The surface that this minibinder covered on NusG, an antitermination factor from Bacteroidota, was made up largely of β-strands, with adjoining loops and one face of a helix. It offered a strand edge for backbone hydrogen bonds and many aromatic and aliphatic side chains, interspersed with charged ones. The 76-residue binder met it with a helix and three strands.

Target sequence: MKNFTNGWYVIYTQSRYEKKVCDSLESLNIQFFLPVTKKLKIWSDRKKYVDTPLFPSYVFIYLNDKMDLFRAQNITGVLSYVRMGKEPVKVCENVIMDLKLVLKNETDIEVSDMYFKPGQKINIQQGPLKGLSCEIIQIMGRKKMLVRGGVIERNIIIPYIQDHYIYSN

Starting binder sequence: EARFRFFPVSLSVKPSLVRRALSVLLLFVEFFIHAFGGDDDDDYDFFYVIRVQRDEDSNRYRLYLFFFVRRRRRRR

The two are predicted to dock like this:
Amino acid sequence: MKNFTNGWYVIYTQSRYEKKVCDSLESLNIQFFLPVTKKLKIWSDRKKYVDTPLFPSYVFIYLNDKMDLFRAQNITGVLSYVRMGKEPVKVCENVIMDLKLVLKNETDIEVSDMYFKPGQKINIQQGPLKGLSCEIIQIMGRKKMLVRGGVIERNIIIPYIQDHYIYSN
Amino acid sequence: EARFRFFPVSLSVKPSLVRRALSVLLLFVEFFIHAFGGDDDDDYDFFYVIRVQRDEDSNRYRLYLFFFVRRRRRRR
């Protein structure tokens, strides 16, 4: 990277290596932020809340020194920097602040994943969702037009469109 | 036939935090896209919907992100 600038960057790690990577960053005196949430885990007949990465496999790091750019990449468990094109993405400081404020203020956060069966069609013509207001953001996912940092930087907000975004072919 | 992955995320926040919560949901979108190969991957279509719901009983807003990914076959 020829034109290094100080600031927040994002590293992509092996799954479940986030905390180990953070321990290594601490030993290198590299500032980091790993946002976590408390998630209830059930083992046999035990329950325990554990701190779970909010974004599995992603750690924010603040770099003041170009050598630290290379040192962080060499940490066991680090796979790459998140990039836009060939350059590592910089994260605006206000995004980090927004994230910290949201996490600090008793925010209830749920993240899950689901699978649709092959051939399943998603139909949103179940009656109107009364009392809901929606803001719909459409990302242009075309080849070579990644909206990753651009969405964050450009605040792409698409006009509200109800009831036909979850669709079948 | 391609399989769809669906990633619901929800946040419950005070009214003063709604804009900041939107920023957090956009981070989820960016990281979901990156996780599916991002920069060089033209095999996937990405779609998402953000819905905002007010809960009058608690004076809070719940924001939902519905992110899904459809694999596309492309001629090579």

All structures and outcomes described here were predictions, with no affinity measurements behind them. A script chose the mutations, and each variant was built on and compared with the best design so far, called the parent sequence.

## Variant 1: helix position 28

Phe28Leu was predicted to bind far worse than the parent sequence. The binder's phenylalanine had rested against target Leu54, Phe55 and Val111, whereas the variant could not be placed on the target with confidence. Leucine is also hydrophobic, so the size or flat face of the ring probably mattered.

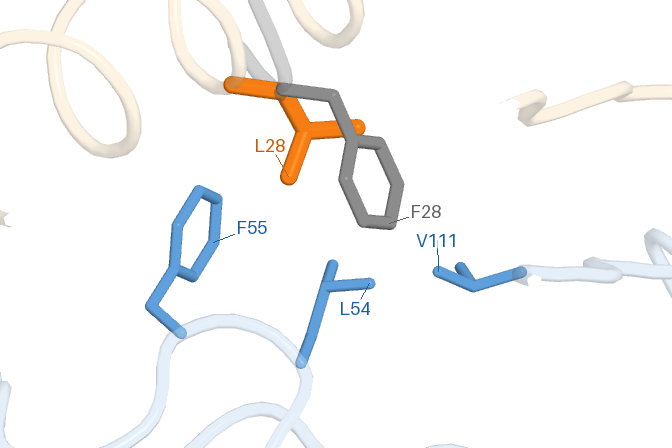
Phe28Leu beside target Leu54, Phe55 and Val111, with the old side chain in gray, the new one in orange and target residues in blue. Here and below, any dashes link polar atoms that lie close in one sampled model; the text goes by what most predictions agree on, which may be fewer bonds.

## Variant 2: first-strand position 11

With Leu11His, predicted binding was much weaker. Leucine had lain against target Ile109, and without it no reliable binding arrangement emerged. The more polar histidine was presumably a poor partner for that aliphatic side chain.

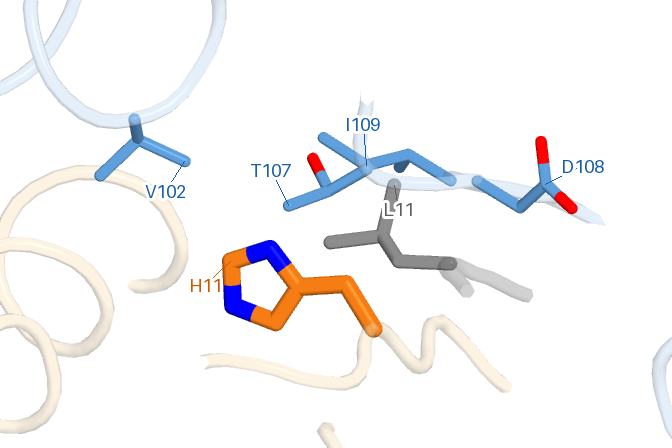
Leu11His near target Val102, Thr107, Asp108 and Ile109.

## Variant 3: first-strand position 6

Phe6Leu outperformed the parent sequence in silico and was carried forward. Phenylalanine had contacted target Phe116. Leucine kept that contact, added target Met114 and formed a backbone hydrogen bond with it. The binder also shifted, bringing its Leu27 against target Phe60 and its Glu30 into a hydrogen bond with target His164. The smaller side chain may have let the two strands pair more closely.

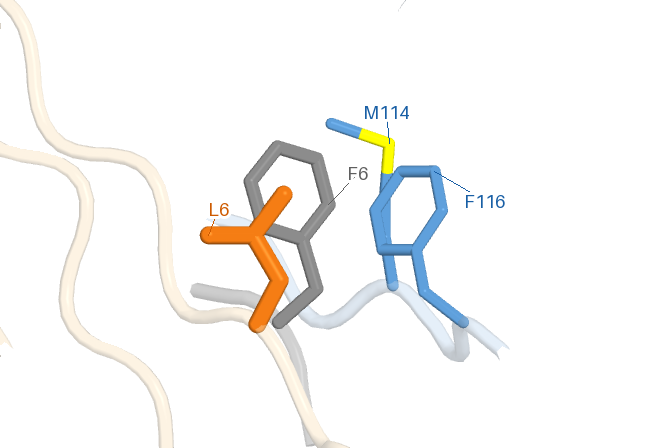
Phe6Leu with target Met114 and Phe116.

## Variant 4: positions 7, 21, 24 and 27

Phe7Arg + Ala21Met + Val24Phe + Leu27Phe underperformed by a wide margin in silico. In the parent sequence, Phe7 and Ala21 had only grazed the target, but Val24 had fitted against target Leu99 and Val102, and Leu27 against target Phe55, Phe60, Val95 and Ile166. The variant had no dependable placement. The new rings may have overcrowded the helix face, although no mutation could be blamed individually.

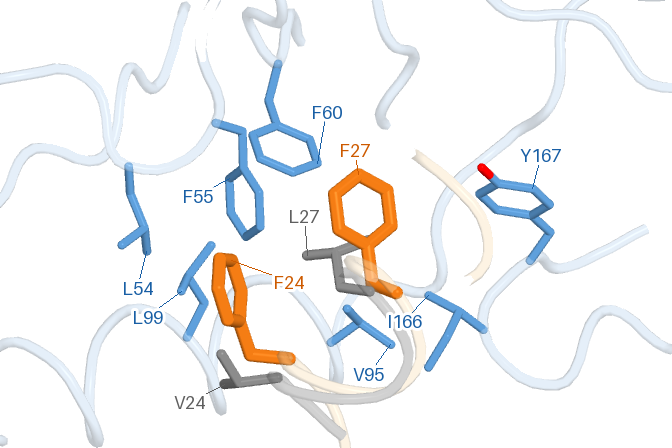
Leu27Phe and Val24Phe laid onto the parent's pose, near target Phe55, Phe60, Val95 and Leu99.

## Variant 5: positions 2, 4, 10 and 51

Ala2Leu + Phe4Pro + Ser10Ala + Arg51His was predicted to bind worse. Binder Phe4 had shared a backbone hydrogen bond with target Phe116, which disappeared with proline, a residue that lacks an amide hydrogen. Binder Arg51 had leaned on target Leu132, while histidine only brushed target Pro159 and Tyr160. Leu2 of the binder found no stable partner, and the pose shifted. Together these changes apparently outweighed a new backbone hydrogen bond between binder Ala10 and target Glu110.

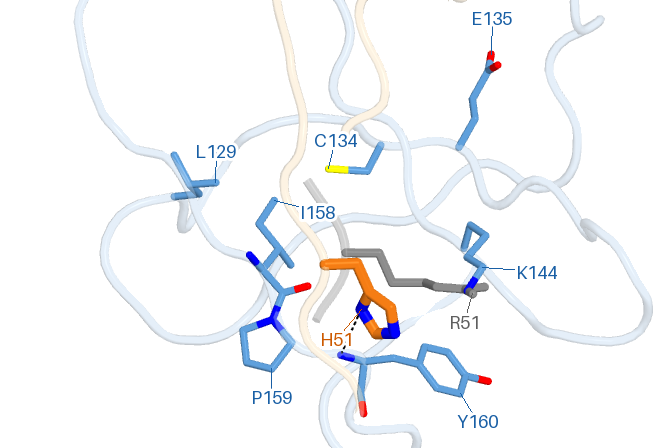
Arg51His with target residues including Leu129, Pro159 and Tyr160.

## Variant 6: positions 5, 12, 30 and 34

Predicted binding was far weaker for the combination Arg5Tyr + Ser12Gln + Glu30Ser + His34Phe. The binder lost the salt bridge from Arg5 to target Asp113, and the hydrogen bonds from Glu30 to target His164 and from His34 to target Tyr58. As it shifted, the backbone of its Phe31 and Ala35 also let go of Tyr58. A new backbone bond from binder Gln12 to target Asp108 did not compensate. Loss of the network around target Tyr58 was a plausible cause, though it was not isolated.

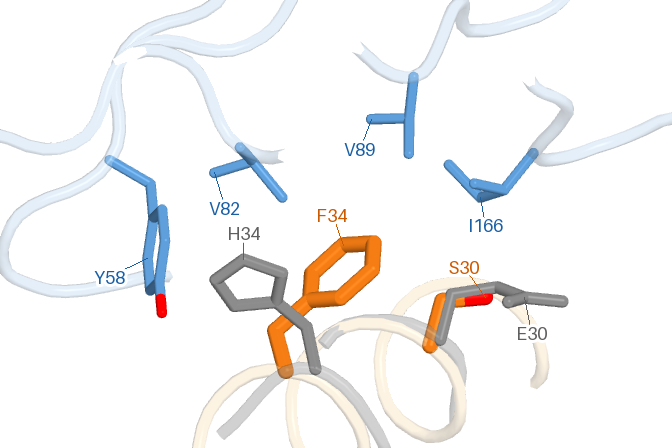
His34Phe and Glu30Ser near target Tyr58, Val82, Val89 and Ile166, with the old binder laid onto the new pose.

## Variant 7: helix position 31

Phe31Leu underperformed in silico. Leucine preserved the contacts with target Phe55 and Tyr58, including the backbone hydrogen bond, but no longer reached target Val10 and Phe60. Binder Glu30 also parted from target His164 and Tyr167. The larger ring seemed to fill this hydrophobic site more completely.

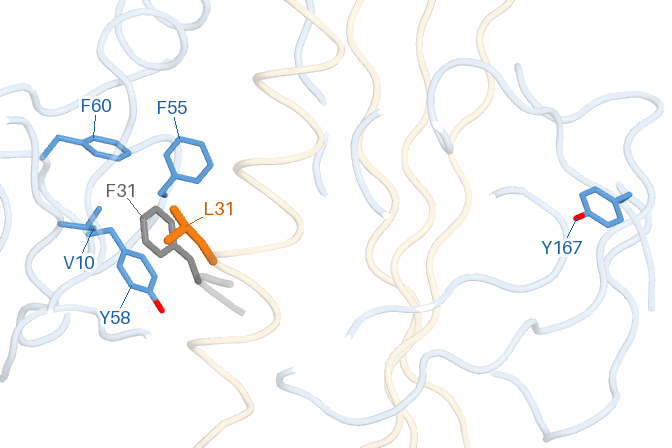
Phe31Leu among target Val10, Phe55, Tyr58 and Phe60.

## Variant 8: first-strand position 10

Ser10Lys left predicted binding about the same and was not kept. Serine had made only glancing contacts, whereas lysine lay along target Glu110 and bonded to its backbone. Losses elsewhere, including the contact between binder Ile33 and target Tyr160, may have offset the gain.

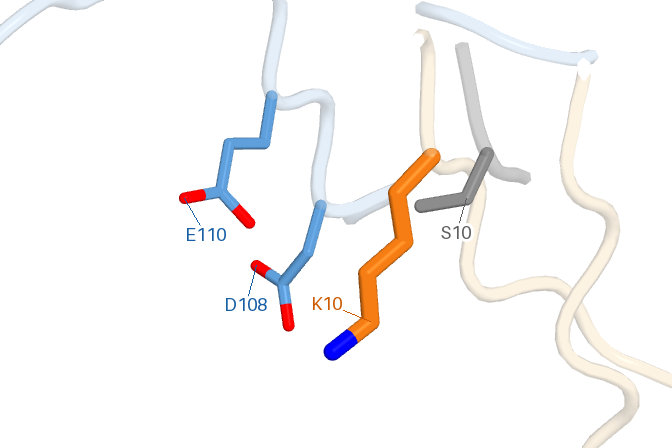
Ser10Lys beside target Asp108 and Glu110.

## Variant 9: second-strand position 48

The Tyr48Arg variant was predicted to bind worse. Tyrosine had lightly touched target Ile156 and Ile158, and arginine made no lasting contact. The binder moved, and its Glu30 left target His164 and Ile166. The small local loss did not by itself explain the result.

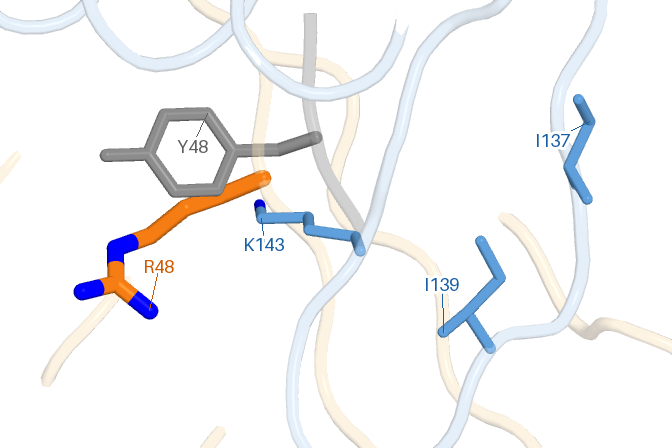
Tyr48Arg with target Ile137, Ile139 and Lys143.

## Variant 10: positions 2, 6, 14 and 23

Ala2Glu + Leu6Ile + Lys14Ser + Ser23Phe greatly underperformed in silico. Binder positions 2 and 14 had contributed little contact. Isoleucine at position 6, however, lost leucine's hold on target Met114 and Phe116, and phenylalanine could not replace serine's hydrogen bond to target Asp98. The pose shifted as well. Either the β-branched isoleucine or the bulky ring beside a carboxylate could have been responsible.

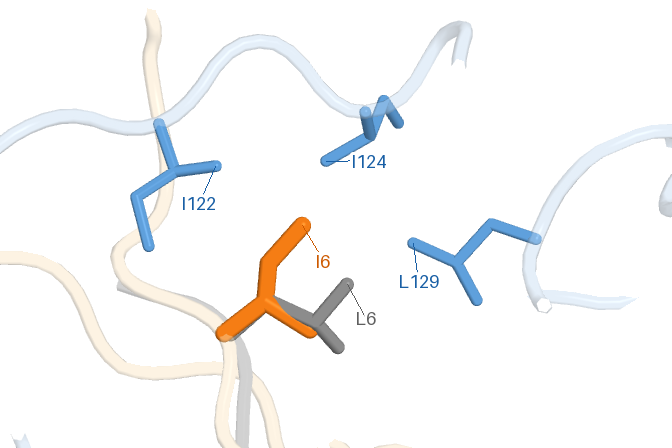
Leu6Ile near target Ile122, Ile124 and Leu129, with the old binder laid onto the new pose.

## Variant 11: helix position 27

Leu27Ile performed on a par with the parent sequence in silico and was not adopted. Isoleucine retained target Phe55, Val95 and Ile166 as partners and exchanged Phe60 for Leu99. This hydrophobic patch appeared to accept either isomer.

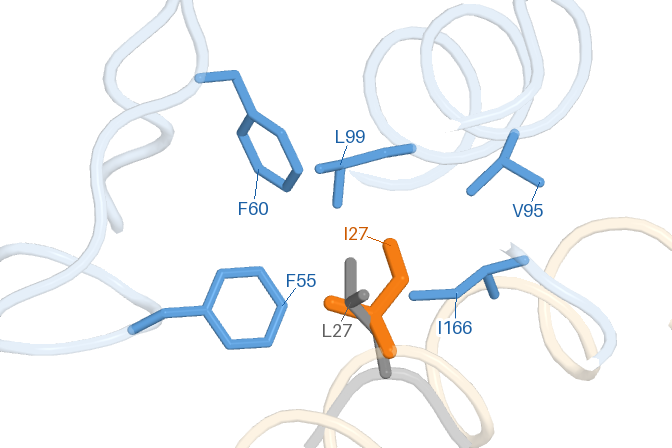
Leu27Ile among target Phe55, Phe60, Val95, Leu99 and Ile166.

## Variant 12: positions 8, 20, 31 and 38

Pro8Ile + Arg20Glu + Phe31Leu + Gly38Gln was predicted to bind better and became the parent sequence. In the binder's first strand, proline had simply rested on target Ser112. Isoleucine, which has an amide hydrogen to donate, formed a backbone hydrogen bond with that residue and reached target Leu129. In a binder loop, Gln38 met target Tyr12 where glycine had had no steady partner.

Binder Glu20 replaced a salt bridge to target Asp98 with a like charge, but neighbouring Arg19 took over the bridge. Binder Leu31 again fell short of target Val10 and Phe60. Since Phe31Leu alone had weakened predicted binding, the gain probably arose among the other mutations, whose shares could not be separated.

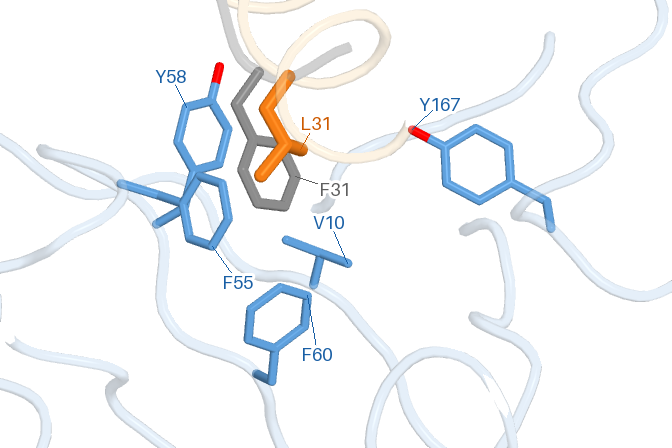
Phe31Leu with target Val10, Phe55, Tyr58, Phe60 and Tyr167.

## Variant 13: position 48 again

Tyr48Arg, made on the new parent sequence, left predicted binding essentially unchanged and was not kept. Tyrosine had by now gained a backbone hydrogen bond and side-chain contact with target Ile158, and arginine lost both. The contacts did not explain why the mutation was tolerated this time.

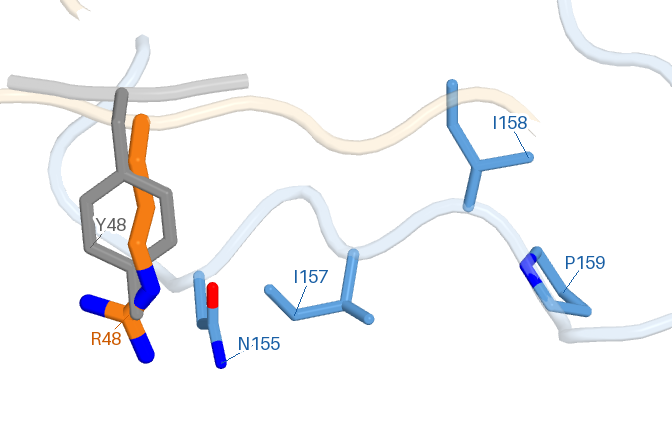
Tyr48Arg near target Asn155, Ile157, Ile158 and Pro159.

## Variant 14: helix position 30

Glu30Phe was predicted to bind about as well as the parent sequence, which was retained. Glutamate had hydrogen-bonded to target His164 and lain against Ile166 and Tyr167. In a shifted pose, phenylalanine settled on target Val82 and Val89 instead, perhaps an even trade of polar for hydrophobic contact.

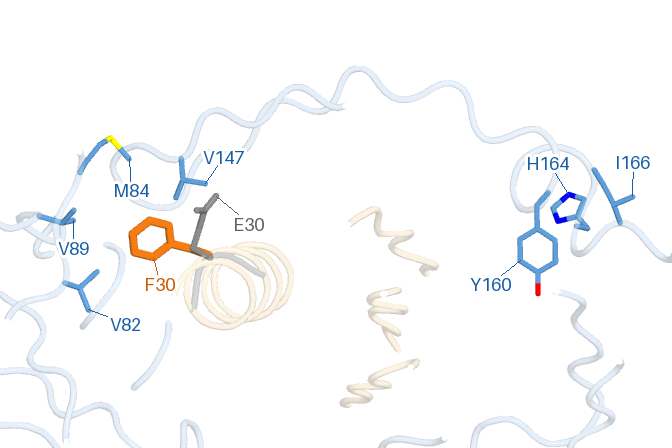
Glu30Phe with target residues including Val82, Val89, His164 and Ile166.

## Variant 15: second-strand position 49

Val49Glu made no clear difference in silico and was set aside. Valine had sat against target Ile157, while glutamate only skimmed target Ile156. That hydrophobic contact was apparently dispensable.

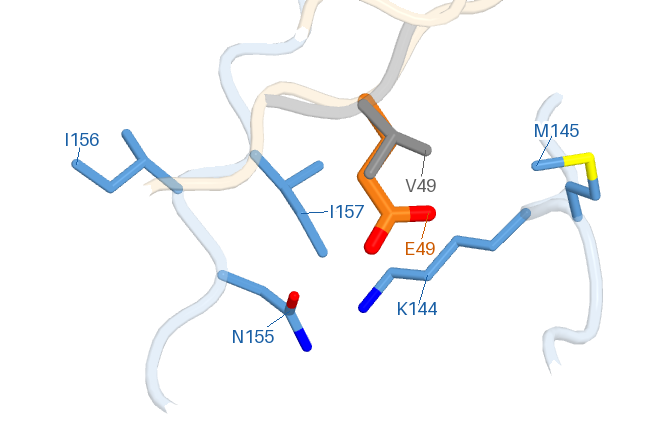
Val49Glu near target Lys144, Ile156 and Ile157.

## Variant 16: positions 26, 30, 47 and 66

With Leu26Tyr + Glu30Thr + Phe47Leu + Phe66Val, predicted binding was weaker. Binder positions 26 and 30 lost their contacts with the target loop from His164 to Tyr167. Binder Phe47 had spanned target Ile139, Arg142, Lys144 and Met145, none of which leucine held. In the third strand, Phe66 had covered target Leu129 and Leu132, but valine scarcely reached Leu129. Shrinking the aromatic residues may have cost hydrophobic contact, although neither change was tested alone.

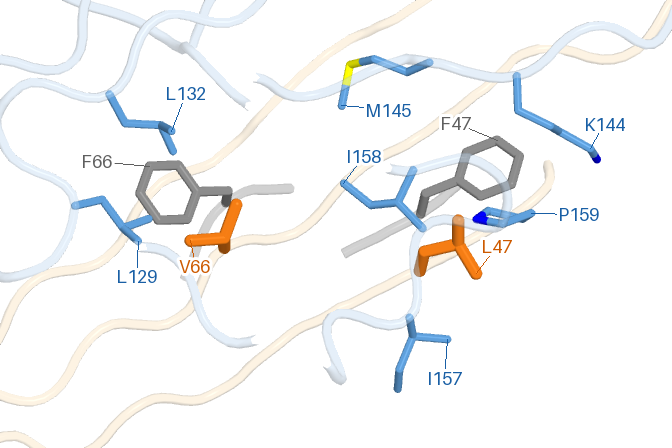
Phe47Leu and Phe66Val with target residues including Leu129, Leu132, Lys144 and Met145.

## The resulting design

Variant 12 was the best overall, carrying Phe6Leu + Pro8Ile + Arg20Glu + Phe31Leu + Gly38Gln. It was predicted to bind far better than the starting design, and its interface was modelled with confidence.

Final binder sequence: EARFRLFIVSLSVKPSLVREALSVLLLFVELFIHAFGQDDDDDYDFFYVIRVQRDEDSNRYRLYLFFFVRRRRRRR

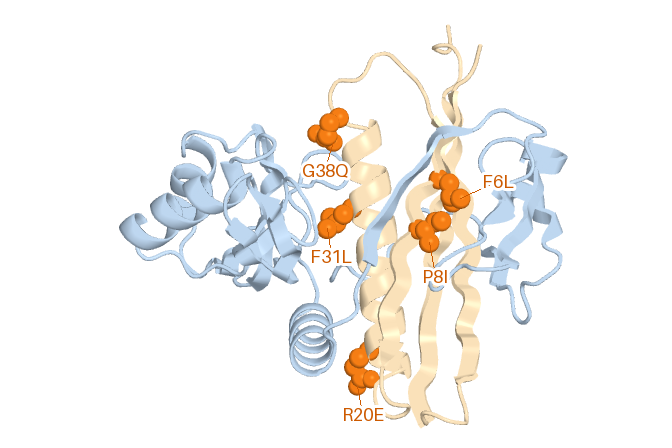
The final complex, with the target in pale blue, the binder in pale orange and side chains that differ from the start as orange spheres.

The predictions favored a binder whose first strand paired through positions 4, 6, 8 and 10 with the backbone of target Phe116, Met114, Ser112 and Glu110. Leucine was preferred to phenylalanine at position 6 and to histidine at position 11. Proline in this strand looked best avoided, although that evidence came only from combined mutations.

On the binder's helix, they favored an aromatic ring at position 28 and, less certainly, modest aliphatic side chains rather than rings at 24 and 27. Phenylalanine outperformed leucine at 31 in the isolated comparison, even though the final design carried leucine. Combined mutations suggested keeping hydrogen-bonding residues at 23 and 34, facing target Asp98 and Tyr58, and large hydrophobic residues at strand positions 47 and 66. Binder positions 10, 30 and 49 each tolerated a very different side chain, while the predicted cost of arginine at 48 depended on the surrounding sequence.